Student: The target is an EthD domain-containing protein from Pseudomonadota, possibly just one domain of it, and the binder is a nanobody.

Target sequence: MAKLVVLYKKPSNPAAFDAHYASTHAPLAKKIPGLTRYEISTGPVSTPQGESPWHLVAILGFDSVDALKAGLGSPEGRAAAGDLANFAQAGAELLIFDTKDA

Starting nanobody: DVQLVESGGGLVQAGGSLRLSCAASGFTSSDDGMYWGRQAPGKGREWVSFISGDGSNTAYASSVKGRFTISRDNAKNTLYLQMNNLKPEDTALYYCAKEIWRGTLLRFSWGQGTQVTVSS

Backbone model:
Amino acid sequence: MAKLVVLYKKPSNPAAFDAHYASTHAPLAKKIPGLTRYEISTGPVSTPQGESPWHLVAILGFDSVDALKAGLGSPEGRAAAGDLANFAQAGAELLIFDTKDA
Amino acid sequence: DVQLVESGGGLVQAGGSLRLSCAASGFTSSDDGMYWGRQAPGKGREWVSFISGDGSNTAYASSVKGRFTISRDNAKNTLYLQMNNLKPEDTALYYCAKEIWRGTLLRFSWGQGTQVTVSS
């Protein structure tokens, strides 16, 4: 099982970020082929020491890294990635990895 | 940094065509995806189209699919949007964006935009 984790940096206008994410981005991301799970953080993203630089964390699940890469490379995946330009101006970290039970 | 400059906007009657250009300069990579977006008066930004670095993959918003064509010329570092059968609802400031990767951090560079006005 593979994950895409997206860490969005705090935007200059958090209300505008949240509105666009809910109305536009999430619907686009839900169309990505091979997506098996889609979770986003609620409320502040913090560290044990307090604040973090992150506004929102998204976790997308796929059956494999190959399925993840095929989904991201699809027309739907590219439309979702392109939408980042519309609301994620502060940038995002994108992390891809396999998982197993520890 | 990457600098993006749009051109080709203007006033056109409904049913008409325009071709927008976006010239990229500075430190750029032909492997990075590029996008067109637009902002109508009083509205938020809307994604319009995407093209991959090698030009092999394109995507369009449903509102423009079949009417707009995205392309790029990597030798000239230029992005294009051919807009056909324009409608009054296509009136907007059109801007291009380019992916900028630094390690795992993805950011975007933006142009200032070019105005497209479609009269009925």

Where do they meet?

Tutor: The site spans a helical stretch of the target from P75 to N86, a loop from A88 to G91, and strand residues K9, A92, E93 and L94. The nanobody's Y35, W47, F50 and F108 rest on the helical part, while its CDR3 residues 104 to 107 follow the strand and loop. Numbering is sequential along each chain, with no antibody scheme applied. All structures and binding outcomes here are computational estimates, not measurements.

Student: The first step is F50->Q in CDR2, where the ring lies against target R78. What happens?

Tutor: It comes out ahead in the prediction and becomes the current lead. Q50 only grazes target R78 and G82. Binder T58 gains a backbone hydrogen bond to R78, while binder Y35 loses target A81. The new bond may outweigh the lost packing.

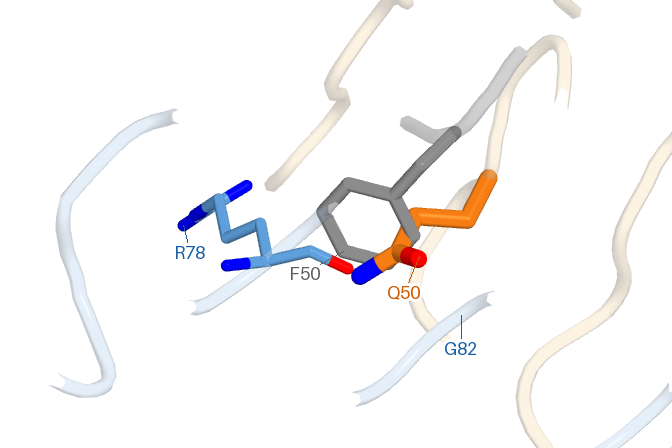
F50->Q is shown near target R78 and G82, with the old side chain gray, the new one orange and target residues blue. Only one of the repeated predictions is pictured each time, with dashes for its possible hydrogen bonds; some don't hold up in repeat predictions, and the text doesn't count them.

Student: In CDR3, F108 sits on target L84 and A85. What about F108->M?

Tutor: That is predicted to weaken binding greatly, so F108 stays. The variant has no reliable placement on the target, leaving no contacts to explain the loss.

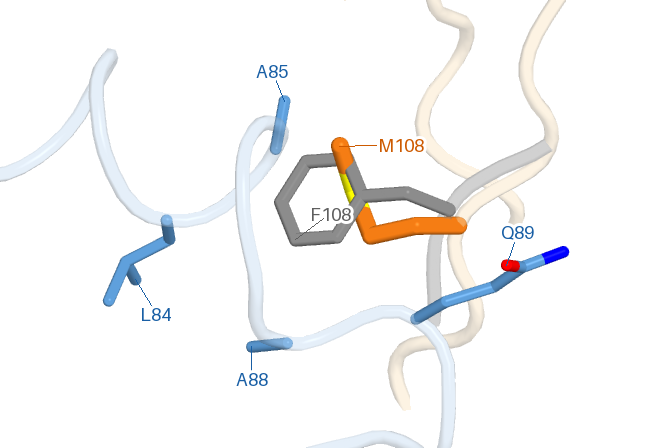
F108->M is overlaid on the lead's pose beside target L84 and A85.

Student: Next come T58->V, T104->I and F108->R together. T58 bonds to target R78, T104 hydrogen-bonds to target E93, and F108 covers target L84 and A85.

Tutor: The combination falls far behind in the prediction, with no dependable pose. A charge against nonpolar L84 and A85 could be costly, but no mutation can be blamed individually.

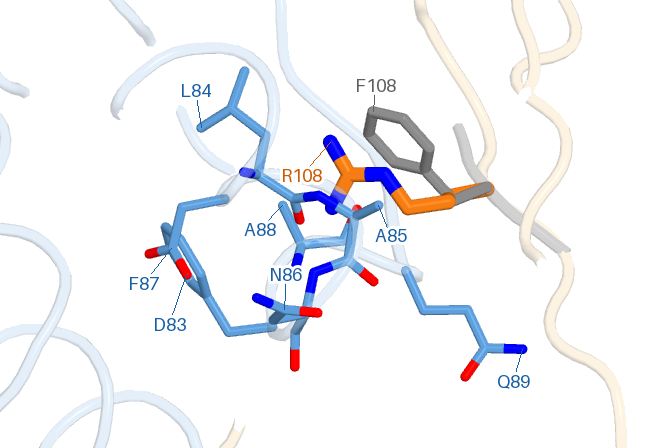
F108->R is placed on the lead's pose near target L84, A85 and N86.

Student: Binder L106 pairs its backbone with that of target A92 and leans on target L94. How does L106->F fare?

Tutor: It is a much poorer predicted binder, and its position on the target is uncertain. A rigid aromatic ring may not fit where leucine does.

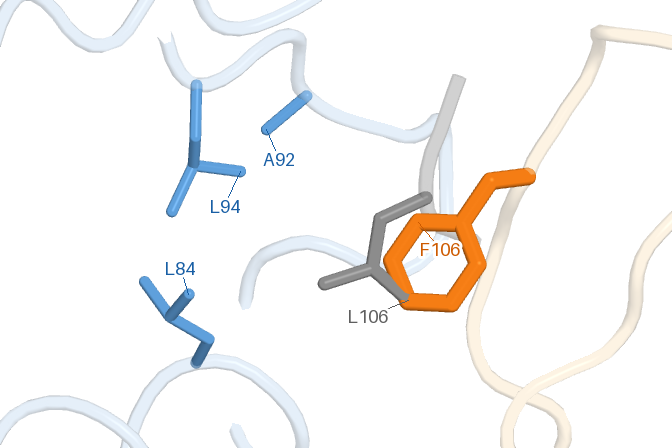
L106->F is overlaid on the lead's pose with target L84, A92 and L94.

Student: And Y35->F, L106->D and R107->V together? Besides L106's strand contacts, Y35 in CDR1 touches target G82, and R107 touches target G91.

Tutor: This set is expected to hurt badly, and no convincing complex emerges. Aspartate beside the target's greasy L94 is a plausible cause, though the other mutations may contribute.

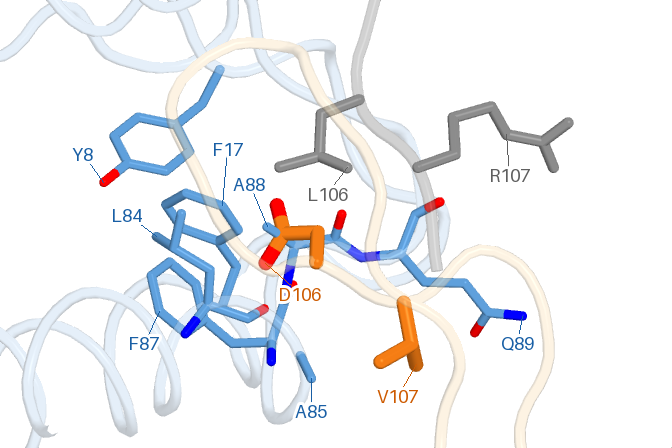
R107->V and L106->D are laid onto the lead's pose near target Y8, F17, L84 and A88.

Student: What does T58->W do, given T58's backbone hydrogen bond to target R78?

Tutor: It is predicted to be harmless but no improvement, so the lead keeps threonine. W58 makes the same bond, and binder W110 loses a contact with target A85. A backbone interaction can plausibly survive a very different side chain.

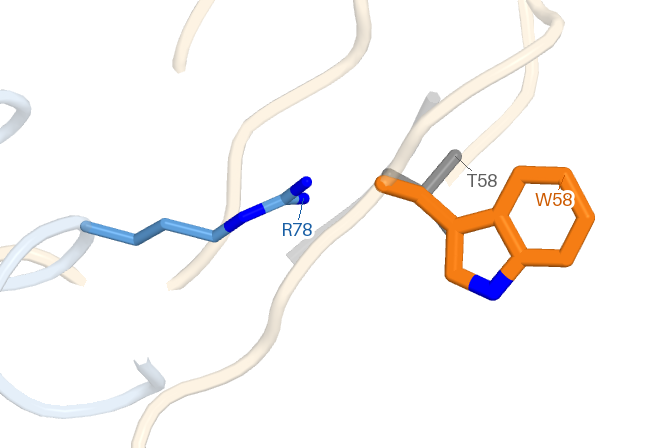
T58->W is shown with target R78.

Student: Its neighbor N57 only brushes target R78. What about N57->D?

Tutor: This is a better predicted binder, and D57 joins Q50 in the current lead. The aspartate forms a salt bridge with R78. Since it is almost the same size as asparagine, the gain probably comes from pairing opposite charges.

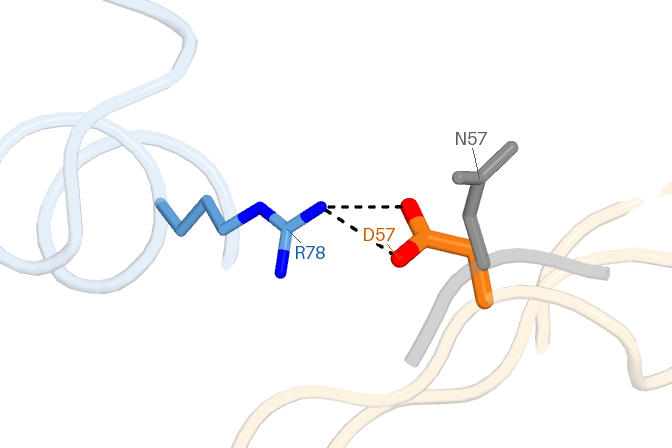
N57->D is shown beside target R78.

Student: With D57 in place, the next step is F108->M again, replacing the ring on target L84 and A85.

Tutor: It comes out far behind in the prediction, again without a trustworthy pose. Adding D57 is not enough to make methionine acceptable.

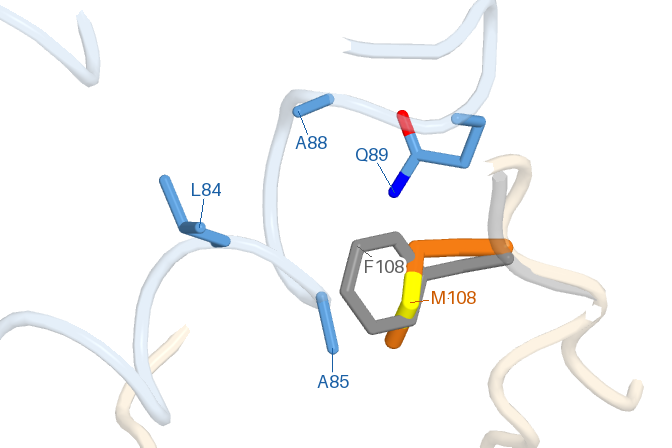
F108->M is superimposed on the lead's pose near target L84, A85, A88 and Q89.

Student: Binder Y35 now rests against target G82 and A85. How does Y35->T compare?

Tutor: The prediction is about level, and Y35 is retained. Threonine barely reaches G82, which suggests that the ring's packing adds little in this lead.

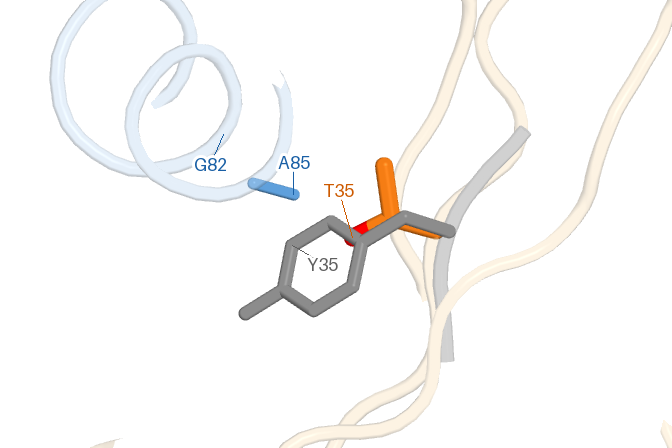
Y35->T is shown with target G82 and A85.

Student: Now Q50->F, I100->D and F108->M arrive together. Q50 grazes target R78 and G82, I100 in CDR3 has no lasting target contact, and F108 lies on target L84 and A85.

Tutor: Together they are predicted to strengthen binding greatly, and all three enter the current lead. F50 lies against target R78, M108 rests on target A85, and D100 makes no stable contact. Binder Y35 regains target A81, while binder W47 trades target G82 for P75. Target N86 now hydrogen-bonds to binder W110 and loses binder R45 and Y95.

Methionine fares poorly alongside Q50 and I100, so F50, D100 or both seem to change what suits position 108. This step cannot separate their roles.

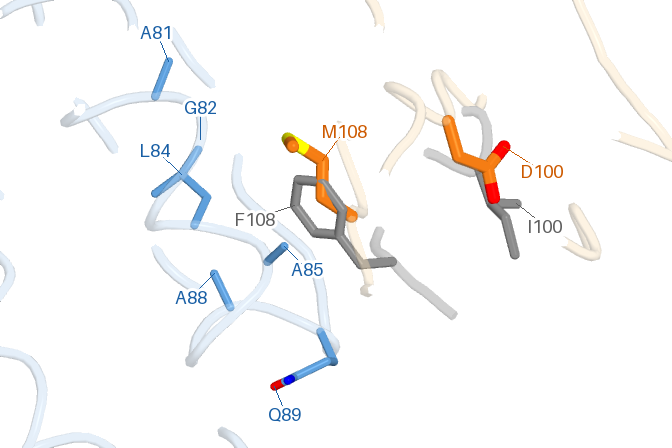
F108->M and I100->D are shown with target A81, G82, L84 and A85.

Student: Binder S109 lightly touches target A85 and Q89. What follows from S109->Y?

Tutor: It is predicted to be very harmful. Tyrosine finds no steady partner, binder W110 loses its hydrogen bond to target N86, and binder R107 leaves target A90. New contacts, including binder R45 with N86 and binder W101 with target L94, do not compensate. The bulky ring may unsettle its neighbors.

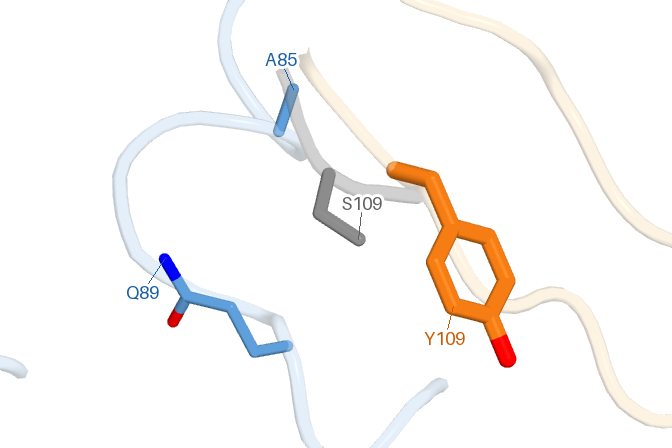
S109->Y is shown near target A85 and Q89.

Student: What about L106->W, at the leucine that meets target A92 and L94?

Tutor: Predicted binding is far weaker, and no pose can be trusted. As with phenylalanine, the ring may be too large for the space beside the strand.

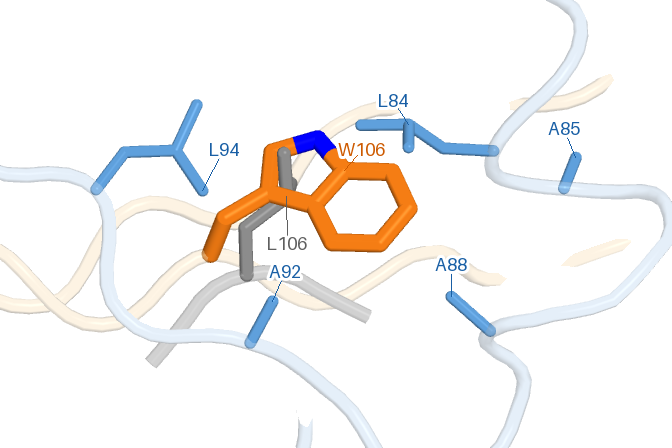
L106->W is shown among target L84, A85, A92 and L94.

Student: Next are Y35->W, T104->S and S109->D. Y35 covers target A81 and G82, T104 bonds to target E93, and S109 skims target A85 and Q89.

Tutor: The result is a much poorer predicted binder. Yet W35 keeps its packing and hydrogen-bonds to the backbone of target R78, while S104 keeps E93 and adds a backbone bond with target L94. D109 has no lasting contact, and binder W47 and A59 both come off R78. Those losses may matter more than the added bonds, but no mutation is isolated.

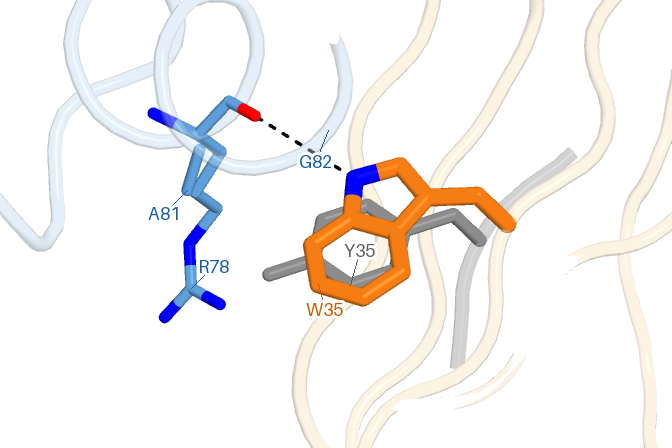
Y35->W is shown with target R78, A81 and G82.

Student: And F50->N, A59->K and T104->N? F50 and A59 both press on target R78, and T104 bonds to target E93.

Tutor: That trio lands far behind in the prediction. The pose shifts: N50 still meets R78, but K59 only brushes target P75, and N104 exchanges the E93 bond for glancing contacts with target K69, L94 and I96. Lysine near R78 could be repelled, although any of the three might drive the shift.

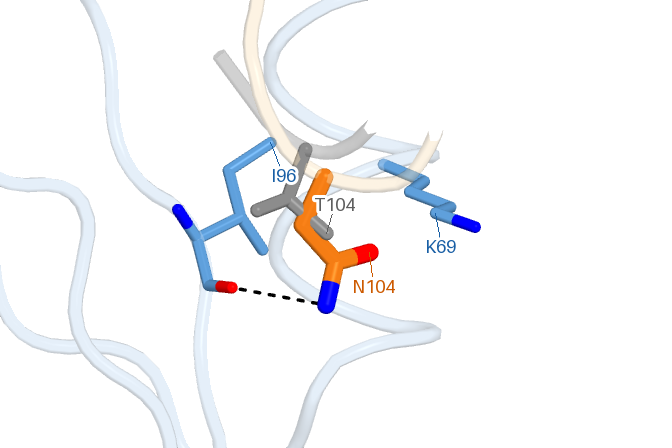
T104->N is shown near target K69 and I96, with the old binder laid onto the new pose.

Student: Binder R107 lies along target A90 and G91. What does R107->K do?

Tutor: It is expected to make little difference, and arginine stays. Lysine only skims target Q89, A90 and G91, while binder M108 gains target G82. Close packing at 107 seems dispensable, though this swap does not test the positive charge.

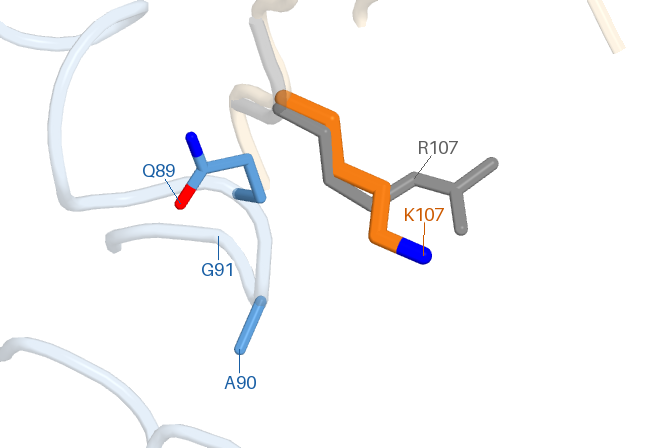
R107->K is shown beside target Q89, A90 and G91.

Student: Binder M108 sits on target A85. What happens with M108->F?

Tutor: It is expected to hurt a great deal. Phenylalanine reaches both target L84 and A85, and binder R45 returns to target N86, but binder W110 loses its packing and hydrogen bond there. This isolates methionine as important once F50 and D100 are present. In that setting, its flexibility may let W110 settle against N86.

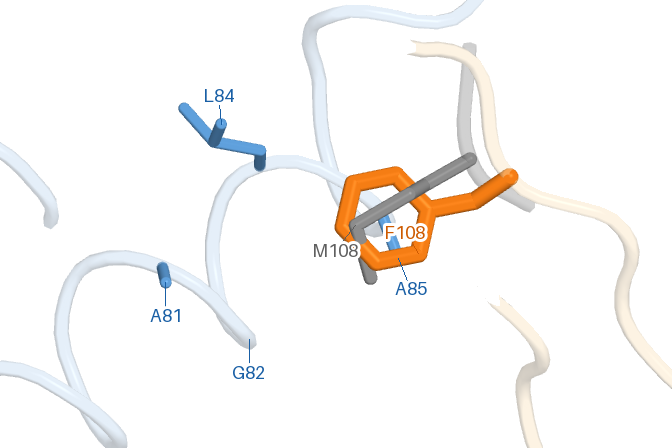
M108->F is shown with target A81, G82, L84 and A85.

Student: How about L106->Q, where leucine has the backbone bond to target A92 and the contact with target L94?

Tutor: The prediction puts it far behind. Glutamine preserves both interactions, but binder R107 loses target A90, and target N86 passes from binder W110 to R45 and Y95. A polar amide probably suits this nonpolar spot poorly, so character seems to matter as well as size.

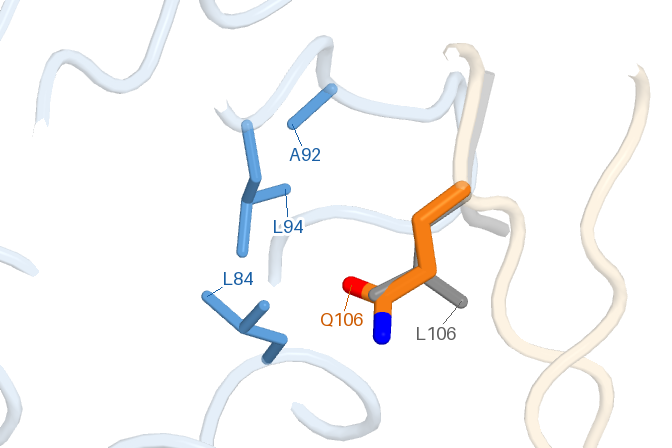
L106->Q is shown with target L84, A92 and L94.

Student: Binder F50 lies against target R78. What comes of F50->E?

Tutor: It is predicted to weaken binding sharply, with no reliable complex to inspect. An opposite charge near R78 is evidently no guarantee. Neutral glutamine is accepted here in an earlier lead, so the cost may lie in partly burying a charge.

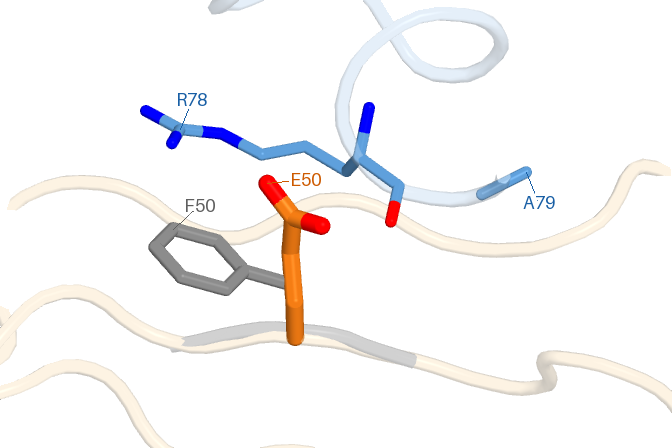
F50->E is overlaid on the lead's pose near target R78 and A79.

Student: Binder L105 touches target K9, G91, A92 and E93. What about L105->I?

Tutor: It comes out behind in the prediction. Isoleucine keeps the other partners but loses K9, while binder T104 adds packing against E93. Branching nearer the backbone probably costs it leucine's reach.

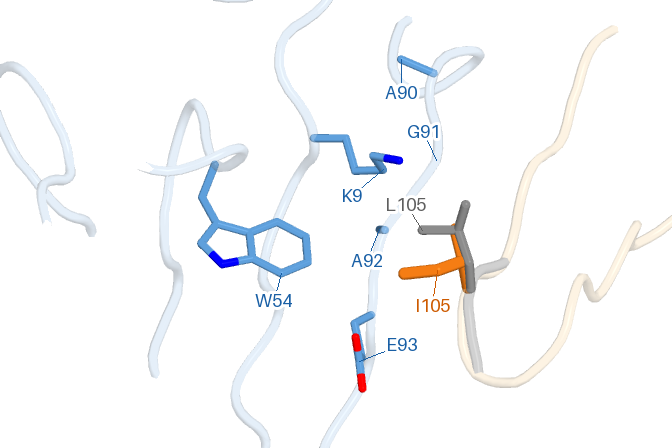
L105->I is shown among target K9, G91, A92 and E93.

Student: Which design is best overall?

Tutor: The lead from the tenth step, a far better predicted binder than the start. It carries N57->D, I100->D and F108->M, with position 50 back at phenylalanine.

Its sequence: DVQLVESGGGLVQAGGSLRLSCAASGFTSSDDGMYWGRQAPGKGREWVSFISGDGSDTAYASSVKGRFTISRDNAKNTLYLQMNNLKPEDTALYYCAKEDWRGTLLRMSWGQGTQVTVSS

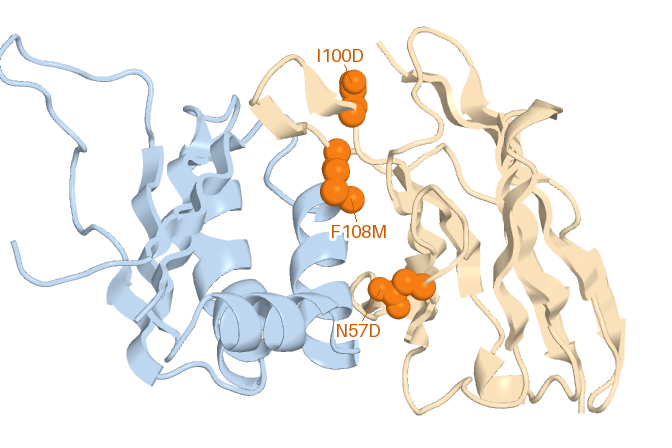
The final complex shows the target in pale blue, the binder in pale orange and side chains that differ from the start as orange spheres.

Student: So what does this target want from a binder?

Tutor: Around target R78, the predictions favor an aspartate at binder position 57 for a salt bridge, with uncharged packing from W47, F50 and A59. Glutamine at 50 is preferred in the starting background, but glutamate there is strongly disfavored in the final one.

Along the target's strand, they favor leucine at binder 105, reaching target K9, and at binder 106, pairing with target A92 and resting on L94. Aromatic or polar replacements at 106 are the clearest thing to avoid. Binder T104 bonds to target E93, though its contribution is never tested alone.

Near target A85 and N86, they favor binder M108 beside a small S109, with W110 bonded to N86. That preference appears only with F50 and D100 present, so those residues are best kept together with methionine. Binder positions 35, 58 and 107 each tolerate the single substitution tried there, and extra hydrogen bonds alone do not ensure better predicted binding.